Biochemist: A phenylalanine, next to a tyrosine on a helix, stands out in this site on a clostridial helix-turn-helix transcriptional regulator.

The target is: MNYFQRLRDIRHDRDLTQAQVAEILQIGQSDYSKYERGVNMMGVDKYMALAKFYNISLDYLTGLTDTPKTLDGSPYSYKTKNK

The starting nanobody, numbered sequentially along its chain, is: QVQLVESGGGMVQPGGSLRLSCAASGFTFRFYEMSWVRRAPGKGPEWVSTISPRGDSASYADSVKGRFTISRDNAKNTLYLQMNSLKPEDTALYYCTATTPLRAILSGTEYDYWGQGTQVTVSS

Modelled complex:
């Protein structure tokens, strides 16, 4: 999966708007929109911030894997309540 | 406009208890890591406690572990600090702070927003 498409899919899974994710990252909504559209590359600091906030692995967040996992490597499902 | 307004400070005898509150406005409270930081007379700021955005994880300075409990109510945009078994060395101005996950990773300032503080005085 394309890394910017994974950003959008995870945001939708968490019921967040682009403006809300932009607030988490302390950037403008239009700047965040450019990341999800693949117009601009998102820096590693912002990926780390989102991985921490979402509690998901960087491998899944960047689209290198399609297996969702938490930061500590535990299995994760958006349909199942996690701690 | 971001505001963090602390309340609940006061004078108390050693061994007593106080509960501090911090009312937040002007930002999306549930996205922020919240902390209490205190400043004793003649000393620099000392971190007291931090709670995760969802409230499911908390950490404490060694000096307050087992006596203080941080909590938050995301529906009311309010941060709390329950202080039990208070000691004279707990006397300080207590500040409420807010930090995004990005700020917590970057060097520099560790806190995005600060309140004005509420005074806690522990003496006989």
């Amino acid at each position: 999966m394309n890394y910017f498409q994974r950003l959008r899919d995870i945001r939708h899974d968490r019921d967040l708007t682009q403006a809300q994710v932009a607030e988490i990252l302390q950037i403008g909504q239009s700047d965040y929109s450019k990341y999800e559209r693949g117009v601009n590359m998102m820096g590693v600091d912002k990926y780390m911030a989102l991985a921490k906030f979402y509690n998901i692995s960087l491998d899944y967040l960047t689209g290198l894997t399609d297996t969702p996992k938490t930061l500590d490597g535990s299995p994760y499902s958006y349909k199942t309540k996690n701690k | 406009q971001v505001q963090l307004v602390e309340s609940g400070g006061g004078m108390v005898q050693p061994g007593g208890s106080l509960r501090l509150s911090c009312a937040a406005s002007g930002f999306t409270f549930r996205f922020y890591e919240m902390s209490w930081v205190r400043r004793a007379p003649g000393k620099g700021p000392e971190w007291v406690s931090t709670i995760s955005p969802r409230g499911d994880s908390a950490s404490y300075a060694d000096s307050v572990k087992g006596r203080f409990t941080i909590s938050r109510d995301n529906a009311k945009n309010t941060l709390y600090l329950q202080m039990n078994s208070l000691k004279p060395e707990d006397t300080a101005l207590y500040y409420c702070t807010a930090t995004t996950p990005l700020r917590a990773i970057l060097s520099g300032t560790e806190y995005d927003y600060w309140g004005q503080g509420t005074q806690v005085t522990v003496s006989s």

Structural biologist: Every structure and binding effect we discuss is computed, not measured.

Biochemist: What does E33→H do in the binder's CDR1?

Structural biologist: The starting nanobody has no reliable placement on the target, so E33 has no assignable partner. The design ranks about the same, remains unplaced, and is set aside.

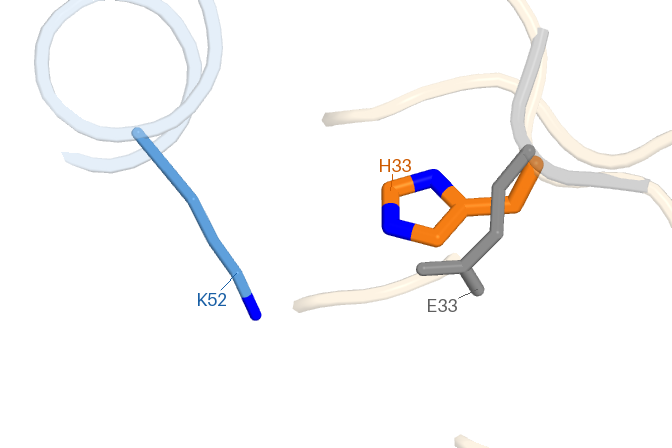
E33→H near target K52, with the old side chain gray, the new one orange and the target blue. These views use one predicted model apiece and draw its polar contacts as dashes; some don't hold up in repeat predictions, and the text doesn't count them.

Biochemist: And D56→S/L102→D, in CDR2 and CDR3?

Structural biologist: Neither original residue has known contacts. Predicted affinity falls, and without a trustworthy pose I can't say why.

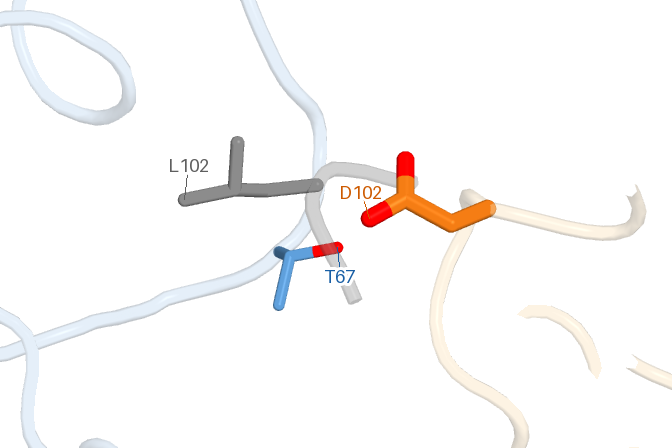
L102→D near target T67, with the old binder overlaid on the new pose.

Biochemist: What about adding positive charge to CDR1 with T28→K/F31→R?

Structural biologist: What those residues touch at the start is unclear. This is a poorer predicted binder, its own placement equally uncertain.

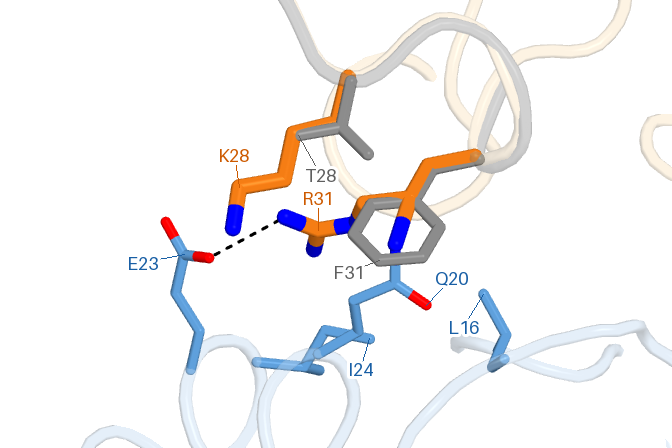
T28→K/F31→R near target Q20, E23 and I24, with the old binder overlaid.

Biochemist: How does S52→G/P101→I/R103→S/I105→L fare?

Structural biologist: It changes one CDR2 and three CDR3 residues, all without defined partners. The ranking hardly moves and no clear pose emerges, so we keep the starting sequence.

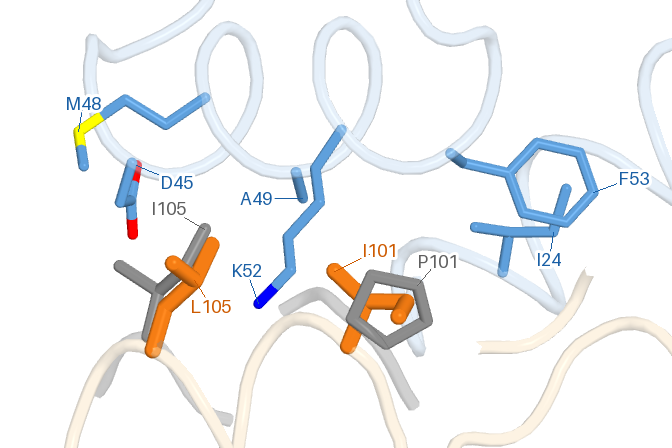
P101→I/I105→L near target I24, M48, K52 and F53.

Biochemist: And R30→S/F31→W?

Structural biologist: That removes a charge and enlarges a ring in the still unplaced CDR1. It ranks lower, with no dependable contacts to explain it.

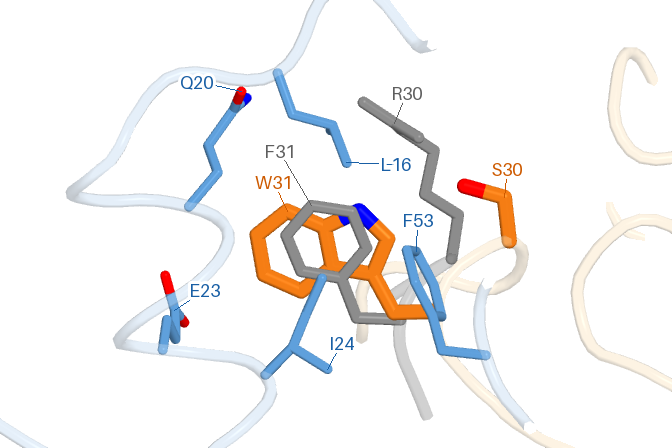
R30→S/F31→W near target L16, I24 and F53.

Biochemist: What happens with D56→G/T100→G/P101→F/A104→L?

Structural biologist: Two glycines and two bulky hydrophobic residues replace residues whose contacts are unknown. The design is predicted to bind worse, and its docking stays unresolved.

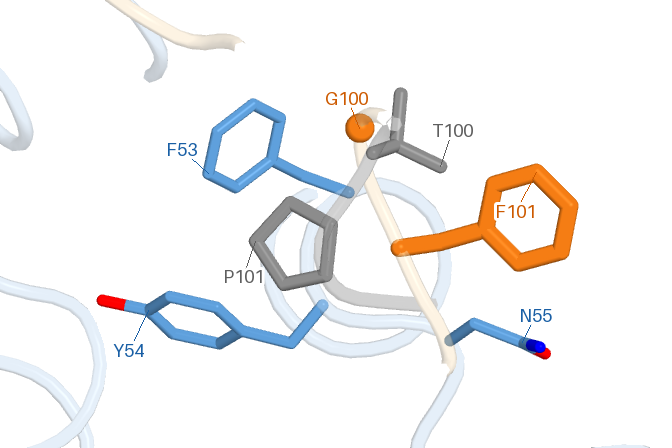
T100→G/P101→F near target F53, Y54 and N55, with the old binder overlaid.

Biochemist: And F31→H/P101→Y/I105→W/Y113→S?

Structural biologist: This redistributes aromatic rings across CDR1 and CDR3, again from an undefined interface. It is expected to reduce affinity and gives no interpretable pose. The start remains the best design so far.

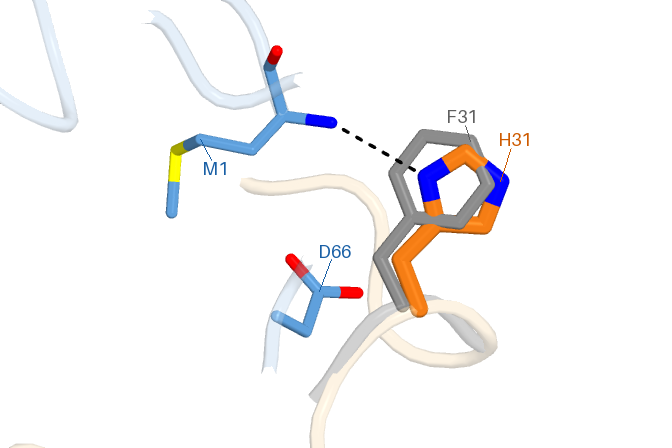
F31→H near target M1 and D66, with the old binder overlaid.

Biochemist: What about R54→F/P101→M?

Structural biologist: Neither the CDR2 arginine nor the CDR3 proline has an established partner. Predicted affinity rises sharply, and a credible pose appears. Binder F54 lies against target R14, F53 and Y54, while M101 nestles among target I24, A49, K52 and F53. Both plausibly bury the nonpolar surface around that target phenylalanine, though I can't divide the credit. Both carry forward.

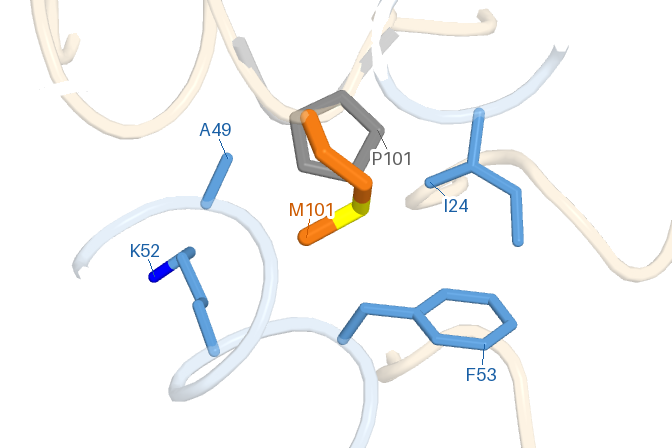
P101→M near target I24, A49, K52 and F53.

Biochemist: From there, what does I105→V do?

Structural biologist: In CDR3, I105 rests on target helix residues D45, M48, A49 and K52. The valine design ranks higher and becomes the best design so far. It keeps all those partners except D45, so perhaps the shorter side chain covers the nonpolar patch without crowding a carboxylate.

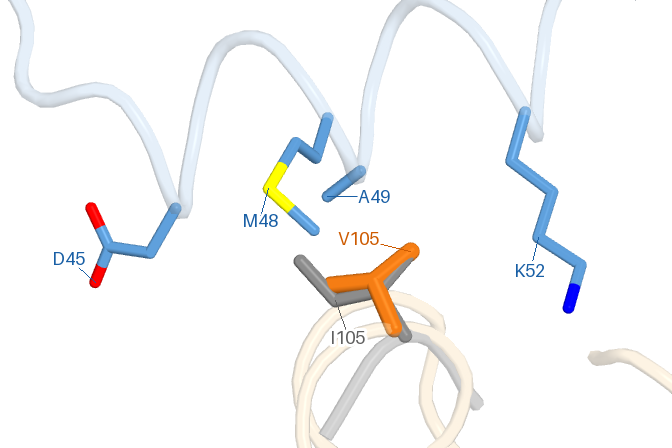
I105→V near target D45, M48, A49 and K52.

Biochemist: And G108→S, further along CDR3?

Structural biologist: G108 makes no lasting contact with the target. Predicted affinity is essentially unchanged, probably because serine makes none either. Glycine stays.

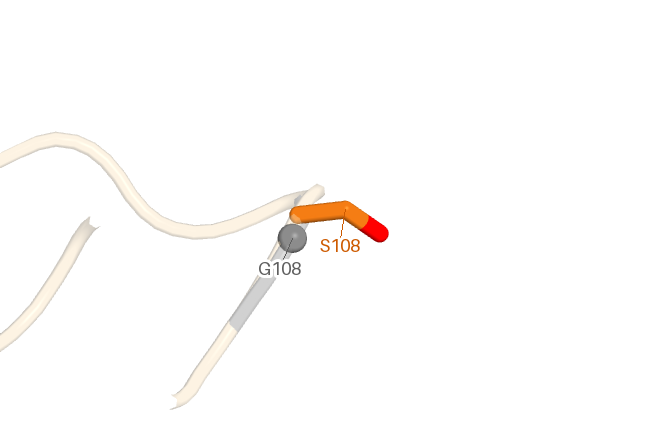
G108→S, with no target residue close enough to draw.

Biochemist: How about T28→R/E33→W?

Structural biologist: Binder T28 hydrogen-bonds to target E23, and E33 forms a salt bridge with target K52. This design ranks far lower and loses its reliable pose. Bulky replacements may disrupt those polar pairings, but either mutation could be responsible.

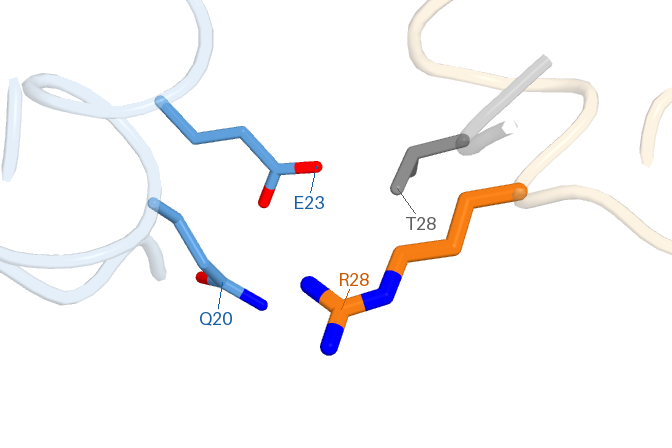
T28→R near target Q20 and E23.

Biochemist: What comes of S52→G/T100→N/V105→I/G108→S?

Structural biologist: Binder T100 leans on target Q26, and V105 on target M48, A49 and K52; S52 and G108 have no stable partners. The combination is predicted to bind better, making it the best design so far. N100 now hydrogen-bonds to target Q26, and I105 covers target D45, M48 and A49, while G52 and S108 still lack partners. Binder L102 trades target D45 for Q26, and A104 gains a backbone hydrogen bond to target K52. CDR3 may be better seated overall, but this doesn't show that restoring isoleucine helps by itself.

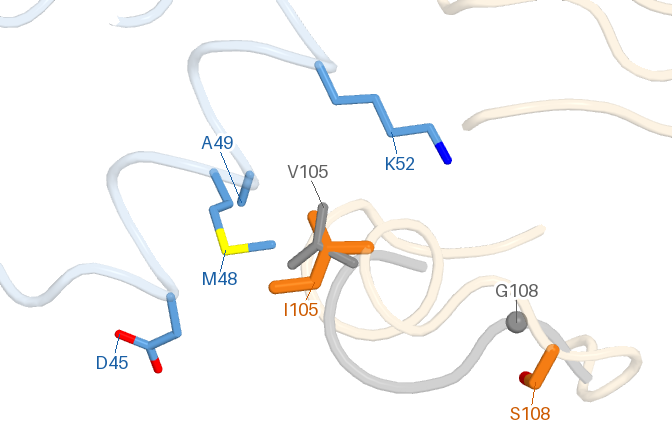
V105→I/G108→S with target D45, M48, A49 and K52.

Biochemist: With those four included, what about F31→L/L102→I?

Structural biologist: Binder F31 sits against target Q20, E23, I24 and F53, and L102 against target Q26. The design ranks lower. L31 keeps the same neighbours, I102 shifts to target L25 and A49, and binder R30 gains hydrogen bonds to target Q20 and the D15 backbone. Leucine may fill the space less well than a ring, but the contacts alone don't explain the drop.

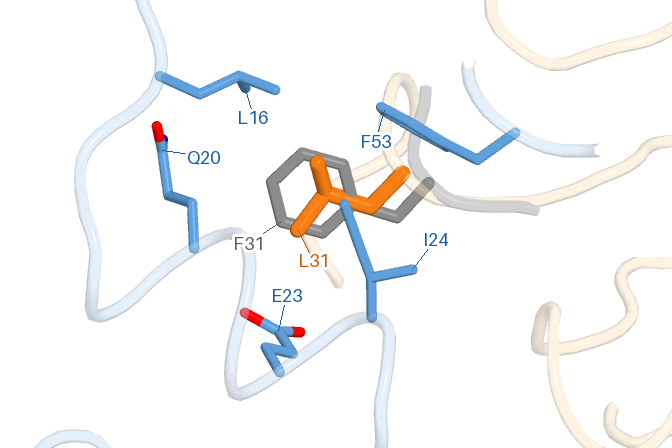
F31→L near target Q20, E23, I24 and F53.

Biochemist: And F31→Q on its own?

Structural biologist: That puts an amide where the ring meets those same target residues. Predicted affinity falls steeply. Q31 hydrogen-bonds to target E23 and still touches I24, but leaves Q20 and F53. Binder T28 and D56 also lose their hydrogen bonds to target E23 and N55. A new polar bond apparently can't replace the ring's fit.

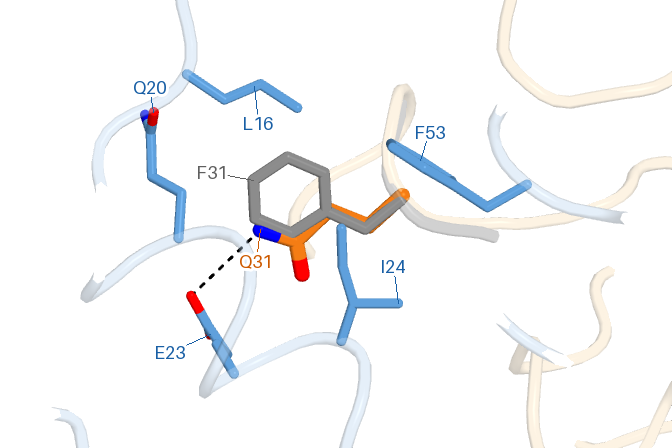
F31→Q near target Q20, E23, I24 and F53.

Biochemist: What does F31→L/A104→L give?

Structural biologist: It replaces that ring along with the alanine that has a backbone hydrogen bond to target K52. The result is a much poorer predicted binder. L31 again retains its neighbours, while L104 presses against K52 without the hydrogen bond. New bonds from binder R30 and N100 don't compensate. Extra bulk at 104 may be costly, although it isn't tested alone.

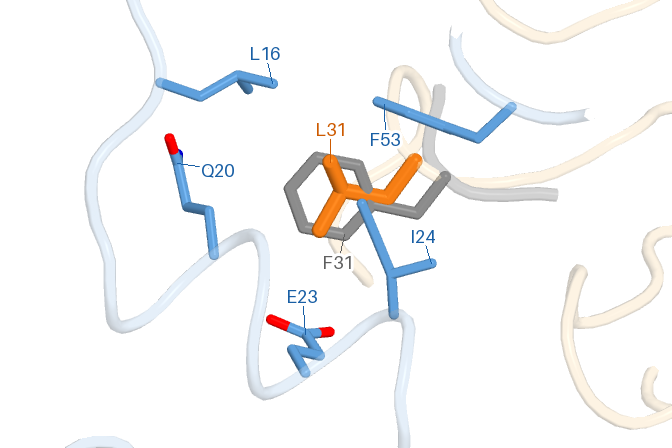
F31→L with target L16, Q20, E23, I24 and F53.

Biochemist: And F31→V/F54→Y/D56→E/S57→A?

Structural biologist: Besides F31's patch, this involves CDR2: F54 contacts target R14, F53 and Y54, D56 bonds to target N55, and S57 grazes it. The design is expected to reduce affinity greatly. V31 reaches only target I24 and F53, the new tyrosine keeps only F53, and E56 and A57 disengage. CDR3 loses contacts too, so the cost is probably spread across the interface.

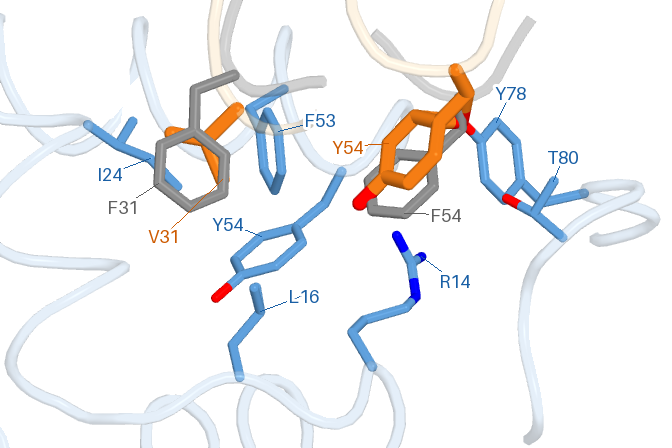
F31→V/F54→Y near target R14, I24, F53 and Y54.

Biochemist: What about T28→N/F31→K/D56→Y/M101→I?

Structural biologist: Binder T28 and D56 bond to target E23 and N55, while F31 and M101 share target I24 and F53. This ranks far lower, and the nanobody can no longer be placed with confidence. Disturbing the nonpolar centre and its polar rim together may be too much, though no single mutation can be blamed.

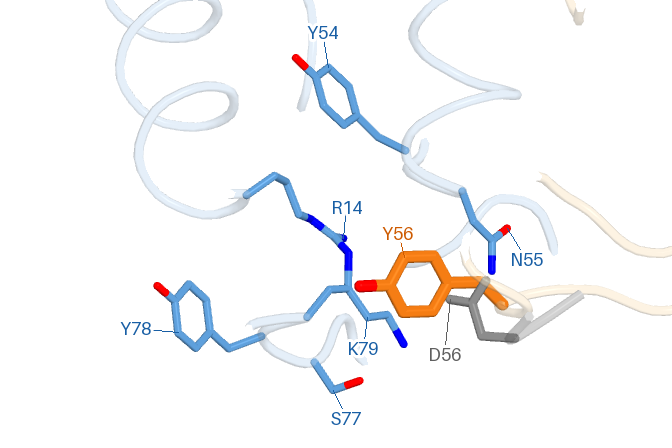
D56→Y near target R14, Y54 and N55, with the variant overlaid on the earlier pose.

Biochemist: And R30→Y?

Structural biologist: Binder R30 only brushes target L16, Q20 and F53. The design is predicted to bind far worse. Tyrosine settles on target L16, but T28 loses target E23, F31 loses target F53, and L102 moves from target Q26 to A49. The ring may pull neighbouring residues out of position, so even a lightly engaged site can matter.

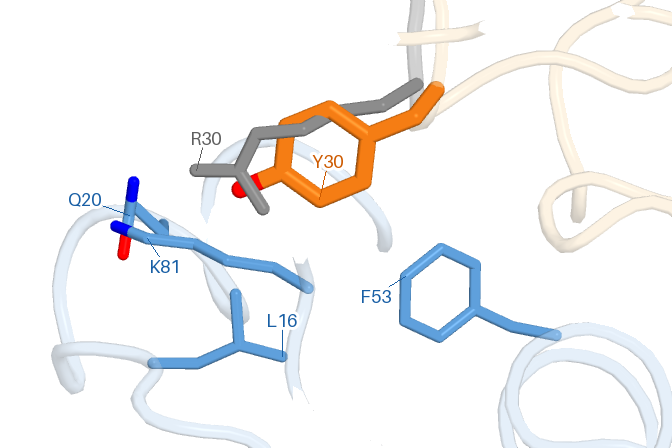
R30→Y near target L16, Q20, F53 and K81.

Biochemist: Which design is best overall?

Structural biologist: The one carrying S52→G/R54→F/T100→N/P101→M/G108→S, with position 105 back at its original isoleucine. It ranks far above the start and has a confidently predicted interface.

Its sequence is: QVQLVESGGGMVQPGGSLRLSCAASGFTFRFYEMSWVRRAPGKGPEWVSTIGPFGDSASYADSVKGRFTISRDNAKNTLYLQMNSLKPEDTALYYCTATNMLRAILSSTEYDYWGQGTQVTVSS

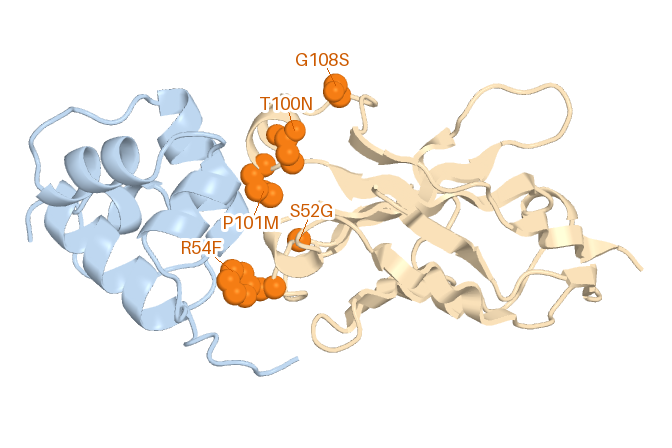
The final complex, with the target pale blue, the binder pale orange and side chains differing from the start as orange spheres.

Biochemist: So what does this target want from a binder?

Structural biologist: The predictions favor nonpolar side chains from all three loops converging on target F53: phenylalanines at binder positions 31 and 54 and methionine at 101, alongside the unchanged proline at 53. Valine or isoleucine at 105 covers target M48 and A49, with valine ahead in the only isolated comparison.

Around that centre, they favor matched polar partners: binder T28 with target E23, E33 with target K52, D56 with target N55, and N100 with target Q26, which binder L102 also touches. A small alanine at 104 accompanies the backbone bond to target K52.

They argue most directly against glutamine at binder position 31 and tyrosine at 30. Less certainly, since the mutations come in groups, they disfavor other replacements of F31, extra bulk at 28, 33 or 104, and giving up aspartate at 56.